Side-chain substitutions in a minibinder against ribosomal silencing factor RsfS

RsfS is a bacterial protein that keeps the ribosomal subunits from joining, and the target here is a sequence from Myxococcota. Its site combines strands, neighbouring loops and a helical stretch, with aromatic and aliphatic side chains lying among acidic ones.

Target sequence: MANQAEGARLKTESSSPSSQTPVVGRELALKIAEAALEKKATRIEIIDVRDKVDYTDYVVVMSGRSDRQVAAIAGGVEEDLKHKYGARCSGVEGLPQGNWVLLDFGDVVVHIFHQDTRGYYDLEALWLDADRVEFEGQQANEGFVFP

Starting binder, a helical protein of 74 residues: MEKEEIVKELIKEVKGSEPSLQRILVLLKELLKAYQEGDEEKIERVKKNLEKDIKEFKKEHPDNEIADKILELI

The two are predicted to dock like this:
């Protein structure tokens, strides 16, 4: 076995790329929800669709109170995930109108609705049989807790 | 040609297009699943959402040929 590098030995996890480790899957969805909460998004739901669809692992649905807030949430989430975690958004749809914005992160697809438009599409009804993921910052009147 | 096979072809065309068709792609994949399951109620629900979103999409992309093909399906 090759000797461990002495003095500069890094496998004590000090040089681990944890700060640059790709955020994927469930953790990516959780970070997206965290960023959205900071931008005052409401009715955030994280939906585990891994056994329901083949195009993504998680769907995150949320609302903004105006078209301007929807745009701000979309931009804030995209910038936050890129700068903090290097997570690239490969697709953005629905701007500048801000009625229904989609952000495609691969493992996670994000839907940001103007609050008045959310009921018109009722998109989350497509996944009523899918598990919801609990997350920090979730409030009783905004989210749900399914054990 | 069966509706299921038509939807599969449309999905391939949409996947090869610009990211601006991602909402439509989501709905087409849900439509495919509904056809495969024989869920007539979900088929109609997804078709209505496709029509709604394509109408909005064409406001910004009036000459999109893929959107026209999808409207012919529904």
């Amino acid at each position: 076995m090759a000797n461990q590098a002495e003095g500069a030995r890094l496998k004590t996890e000090s040089s681990s790329p944890s700060s640059q480790t790709p955020v994927v899957g469930r953790e990516l969805a959780l970070k997206i929800a965290e960023a959205a909460l900071e931008k005052k998004a409401t009715r955030i739901e994280i939906i585990d669709v891994r056994d329901k669809v083949d195009y993504t692992d998680y769907v995150v649905v949320m609302s903004g109170r105006s078209d301007r807030q929807v745009a701000a949430i979309a931009g804030g989430v995209e910038e936050d995930l890129k700068h903090k975690y290097g997570a690239r958004c490969s697709g953005v749809e629905g701007l500048p109108q801000g009625n229904w914005v989609l952000l495609d992160f691969g493992d996670v697809v994000v839907h940001i609705f103007h609050q008045d438009t959310r009921g018109y599409y009722d998109l989350e009804a497509l996944w009523l049989d899918a598990d919801r993921v609990e997350f920090e910052g979730q409030q009783a009147n905004e989210g749900f807790v399914f054990p | 040609m069966e509706k299921e096979e038509i939807v599969k072809e449309l999905i391939k065309e949409v996947k090869g297009s610009e990211p601006s068709l991602q909402r439509i792609l989501v709905l087409l994949k849900e439509l495919l699943k509904a056809y495969q399951e024989g869920d007539e109620e979900k088929i109609e629900r997804v078709k209505k959402n496709l029509e709604k979103d394509i109408k909005e999409f064409k406001k910004e992309h009036p000459d999109n040929e893929i959107a026209d093909k999808i409207l012919e399906l529904i």

All structures, and all judgements of how a substitution affects binding, are computed rather than measured. Each mutant is made from and compared with the current lead, initially the starting binder.

The first mutant, E56D, shortens binder Glu56 in helix 3, which only grazes target Tyr121. With E56D, the binder is predicted to hold the target more loosely. Asp56 has no steady contact, so lost reach may matter, although contacts gained elsewhere, including a salt bridge from binder Arg45 to target Asp122, leave the result poorly explained.

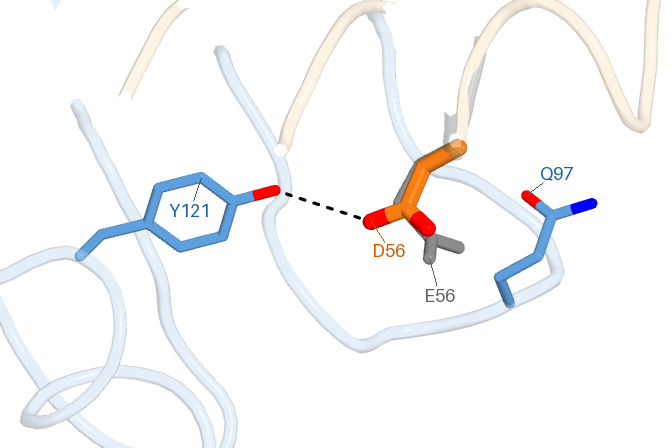
E56D beside target Gln97 and Tyr121, with the old side chain gray, the new one orange and target residues blue. Here and below, any dashes link polar atoms that lie close in one sampled model; the discussion ignores those that don't recur across predictions.

R23K replaces binder Arg23 in helix 2, which lies against target Glu93, Trp100 and Leu102 and forms backbone-mediated hydrogen bonds with the first two. The modelled complex is tighter, and this mutant becomes the current lead. Lysine keeps the same contacts, so they do not explain the gain; its slimmer tip may simply fit better.

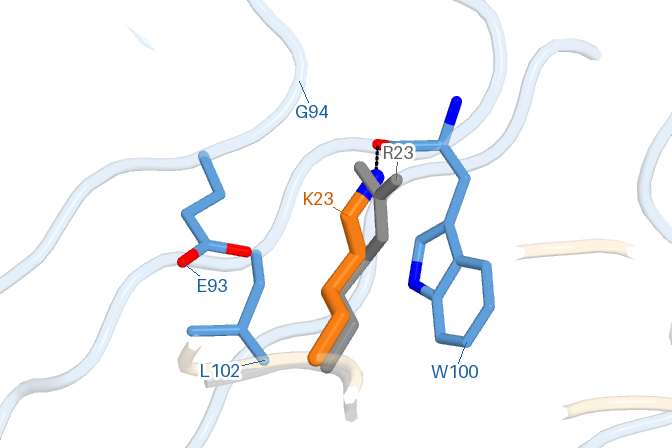
R23K with target Glu93, Gly94, Trp100 and Leu102.

R45P alters binder Arg45 in helix 3, which rests on target Ala125 and Leu126. In the prediction it seems strongly unfavorable to binding. No reliable placement on the target emerges, plausibly because proline, lacking a backbone amide hydrogen, disturbs the helix.

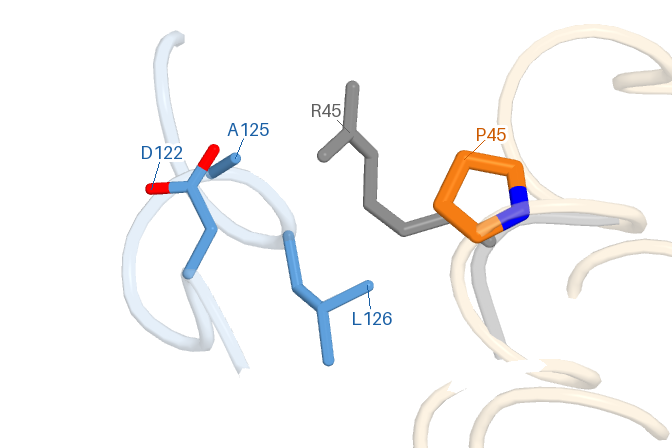
R45P laid onto the earlier design's pose, with target Asp122, Ala125 and Leu126.

K42R changes binder Lys42, also in helix 3 and in contact with target Leu126. The computed consequence is much weaker binding. The complex cannot be modelled with confidence, so a poor fit of the broader guanidinium group is only a conjecture.

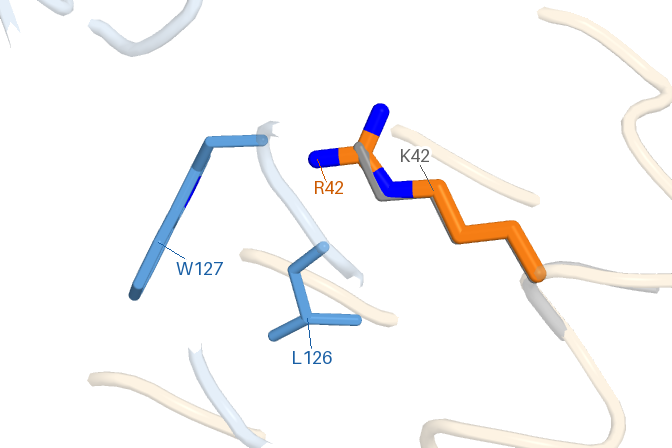
K42R laid onto the earlier design's pose, with target Leu126 and Trp127.

L21S replaces binder Leu21, a loop residue just before helix 2 that brushes target Glu93. With L21S, the binder is predicted to hold the target far more tightly, and the substitution is carried forward. Ser21 hydrogen-bonds to target Glu93, while binder Gln22 stops packing against that residue. A small hydroxyl donor probably suits the carboxylate better than a hydrocarbon does.

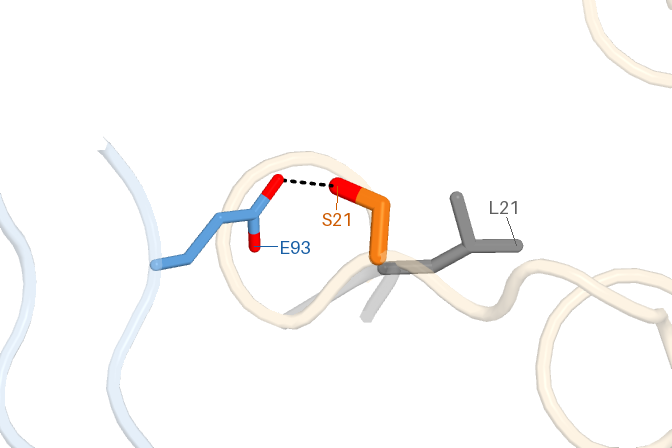
L21S beside target Glu93.

K42R is next made in this new background, where binder Lys42 both leans on target Leu126 and hydrogen-bonds to its backbone. The modelled complex is much looser than that of the current lead. Arg42 forms a salt bridge with target Asp122 and the binder shifts, so that its Lys29 and Glu30 lose packing against target Tyr55, and Glu30 its hydrogen bond to target Trp127. The new charge pair apparently comes at the expense of helix 2's fit.

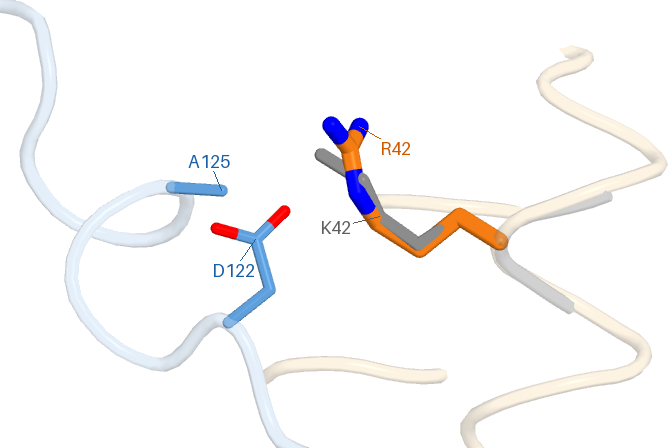
K42R with target Asp122 and Ala125, the old binder laid onto the new pose.

K29P+E30T+R45I alters both contacting helices. Binder Lys29 lies on target Tyr55; binder Glu30 hydrogen-bonds to target Tyr55 and Trp127 and packs against both and Leu126; binder Arg45 now pairs with target Asp122 and touches Ala125. The combination seems very unfavorable to predicted binding. Pro29 scarcely reaches target Tyr55, Thr30 keeps only Leu126, and Ile45 meets Ala125 and Leu126. Lost polar contacts and a proline within a helix could each contribute.

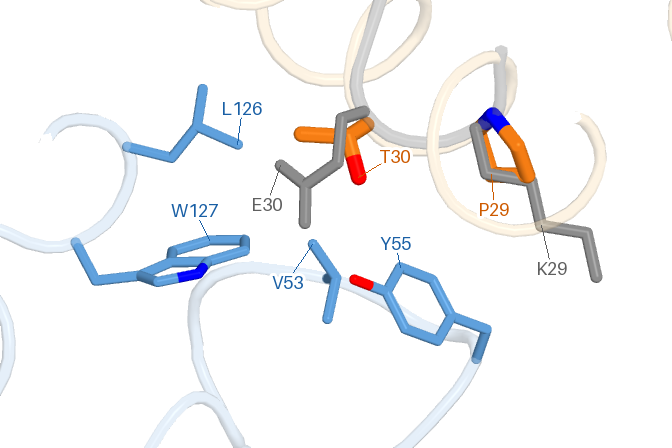
E30T and K29P with target Val53, Tyr55, Leu126 and Trp127.

R45I alone replaces the binder arginine that engages target Asp122 and Ala125. Computed binding worsens greatly. Ile45 rests on target Leu126, but the salt bridge is gone, as are the packing of binder Gln22 on target Leu102 and the hydrogen bond from binder Lys52 to target Tyr120. In this background, the new nonpolar contact appears not to repay those losses.

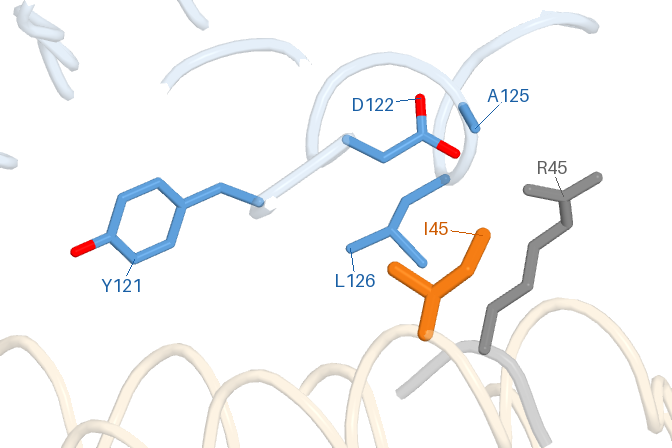
R45I with target Tyr121, Asp122, Ala125 and Leu126.

Q22L+R45I+V46A replaces binder Arg45 together with Gln22, which touches target Leu102 and makes a backbone hydrogen bond to Glu93, and binder Val46, which sits against target Leu126. This binder is predicted to hold the target more tightly and becomes the current lead. Leu22 keeps the backbone bond and spreads over target Gly91, Val92, Glu93 and Leu102. Ile45 covers target Ala125 and Leu126, while Ala46 hardly reaches the latter. Binder Lys42 gains a salt bridge to target Asp129, and binder Lys33 meets target Lys52. Since R45I alone fared badly, better strand coverage by Leu22, room freed by Ala46, or both probably account for the gain.

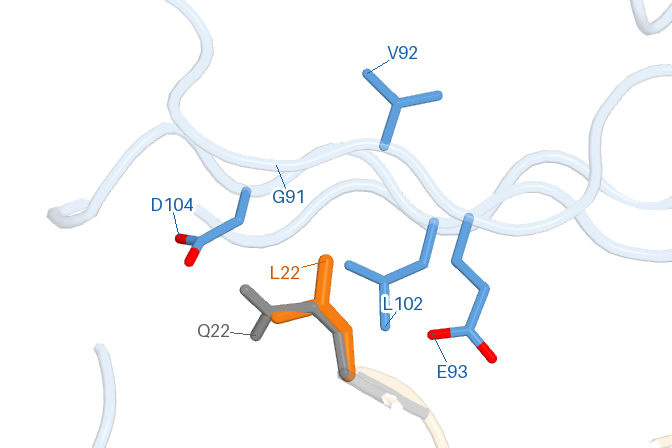
Q22L with target Gly91, Val92, Glu93, Leu102 and Asp104.

K15E reverses the charge of binder Lys15 in helix 1, which has no persistent target contact. The complex is predicted to be far weaker, and its geometry is uncertain. Direct contacts offer no explanation, though repulsion from the acidic site is possible.

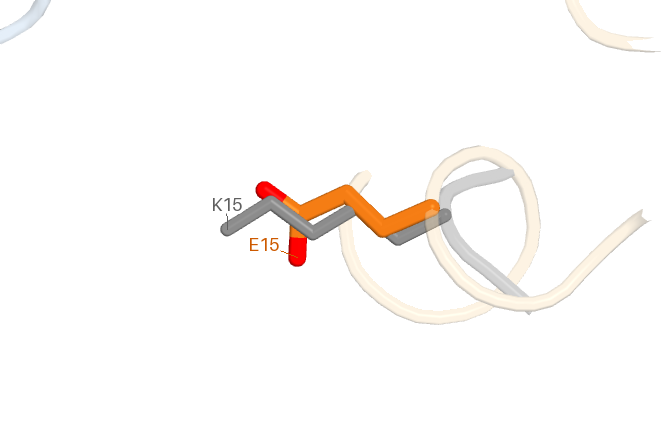
K15E laid onto the earlier design's pose, with no target residue near enough to draw.

E30T alone changes the binder glutamate that hydrogen-bonds to target Tyr55 and Trp127 and also touches Leu126. Placed in the current lead, it seems highly unfavorable to modelled binding. Thr30 retains only the Leu126 contact, probably because it is too short to reach the tyrosine hydroxyl and indole NH.

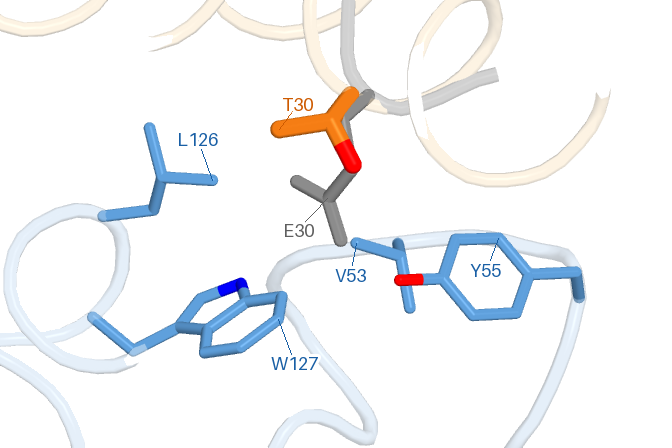
E30T with target Val53, Tyr55, Leu126 and Trp127.

E30T+D39N+I54V combines that substitution with changes at binder Asp39, in a loop, and Ile54, in helix 3, neither in steady contact with the target. Predicted binding falls sharply. Asn39 and Val54 likewise make no steady contact, and Thr30 merely skims target Leu123 and Leu126. The binder shifts, its Leu22 meeting target Tyr55 as its Val26 leaves that ring, and its Lys15 pairing with target Asp54. The missing glutamate is probably sufficient explanation.

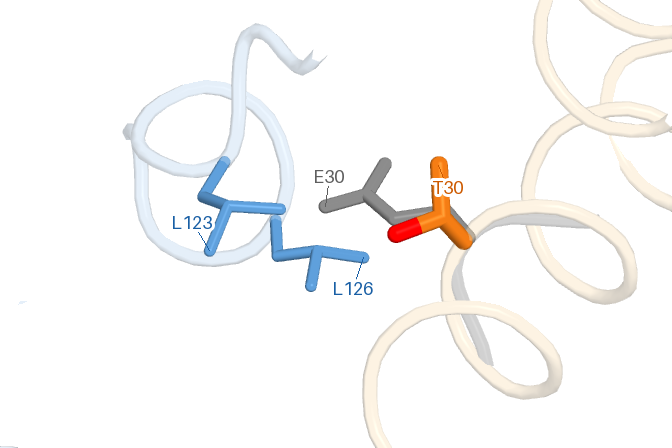
E30T with target Leu123 and Leu126, the old binder laid onto the new pose.

I66V trims binder Ile66 in helix 4, which makes no lasting target contact. With I66V, the binder is expected to hold the target about as well as the current lead, which is retained. Val66 also stays out of the interface, and the small loss of bulk appears tolerated.

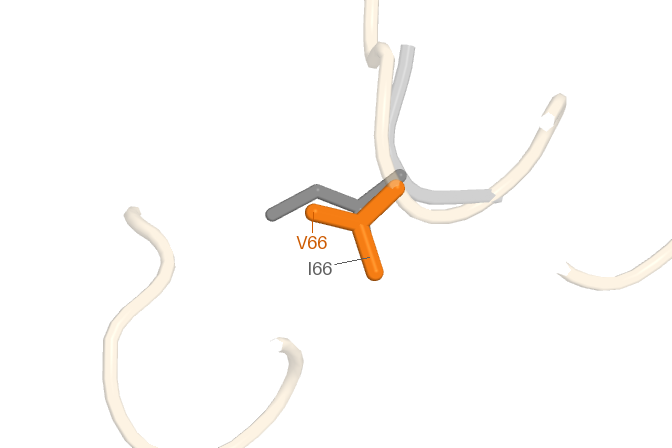
I66V, with no target residue near enough to draw.

K23W+E30G+E56R replaces binder Lys23, on target Glu93, Trp100 and Leu102; binder Glu30, bonded to target Tyr55 and Trp127; and binder Glu56, at the edge of target Tyr121. The computed complex is far less tight. No trustworthy arrangement is found, so new contacts cannot be assigned. Loss of the Glu30 side chain is a likely factor, but the bulky tryptophan or the arginine may contribute.

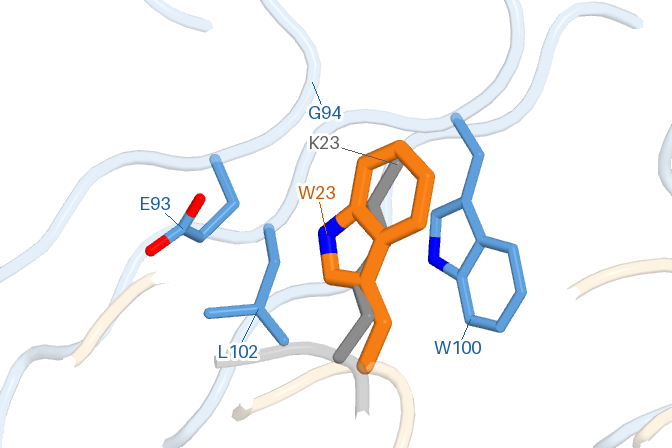
K23W with target Glu93, Gly94, Trp100 and Leu102.

N49V replaces binder Asn49 in helix 3, which lies against target Tyr121 and hydrogen-bonds to its backbone. It seems of little consequence for predicted binding and is not kept. Val49 makes only glancing contact with target Trp100, Tyr121 and Leu123, suggesting that the hydrogen bond is dispensable or that weak nonpolar contact offsets its loss.

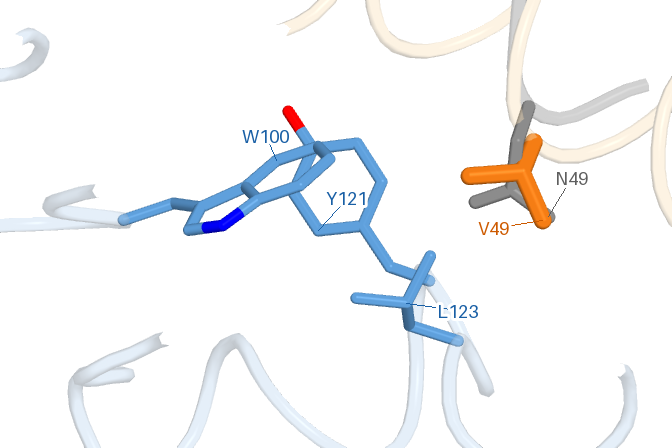
N49V with target Trp100, Tyr121 and Leu123.

A46I enlarges binder Ala46, which lightly touches target Leu126. Computed binding worsens markedly. Ile46 packs against that leucine and some contacts appear elsewhere, but binder Lys42 loses its salt bridge to target Asp129, binder Ile45 leaves target Ala125, and binder Lys52 loses its bond to target Tyr120. The added bulk may keep helix 3 from seating well.

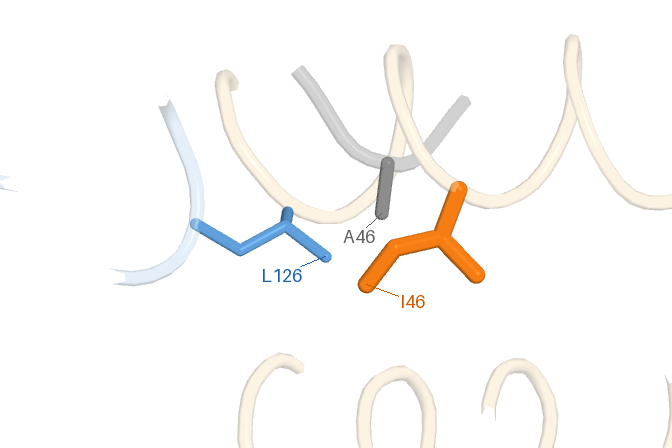
A46I beside target Leu126.

The best design overall is L21S+Q22L+R23K+R45I+V46A, which has a confidently modelled interface and is predicted to bind far better than the starting binder.

Final sequence: MEKEEIVKELIKEVKGSEPSSLKILVLLKELLKAYQEGDEEKIEIAKKNLEKDIKEFKKEHPDNEIADKILELI

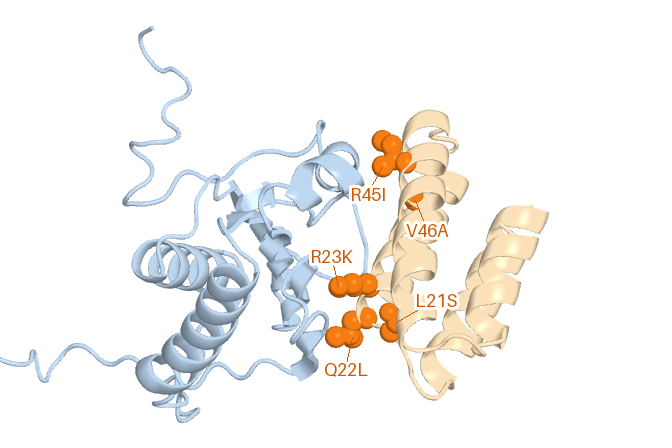
The whole final complex, with the target pale blue, the binder pale orange and side chains that differ from the start as orange spheres.

The predictions favor an interface carried by binder helices 2 and 3. Against the target's strands, they favor a small hydrogen-bonding residue at binder position 21 for target Glu93, and lysine over arginine at 23 for target Trp100 and Leu102. Binder position 30 is best left as glutamate, reaching target Tyr55 and Trp127, with binder Val26 and Lys29 also against that tyrosine. On helix 3, lysine at 42 suits target Leu126 and Asp129, while binder Lys52 and Asp53, never varied, meet the target's aromatic residues, and position 49 accepts asparagine or valine. Binder Leu22, Ile45 and a small Ala46 are favored as a set.

The predictions disfavor proline in the contacting helices, a short residue at binder position 30, arginine at 42, isoleucine at 46, aspartate at 56, glutamate at 15, and isoleucine at 45 without its companion substitutions. A new contact appears to help only if the rest of the binder stays well seated.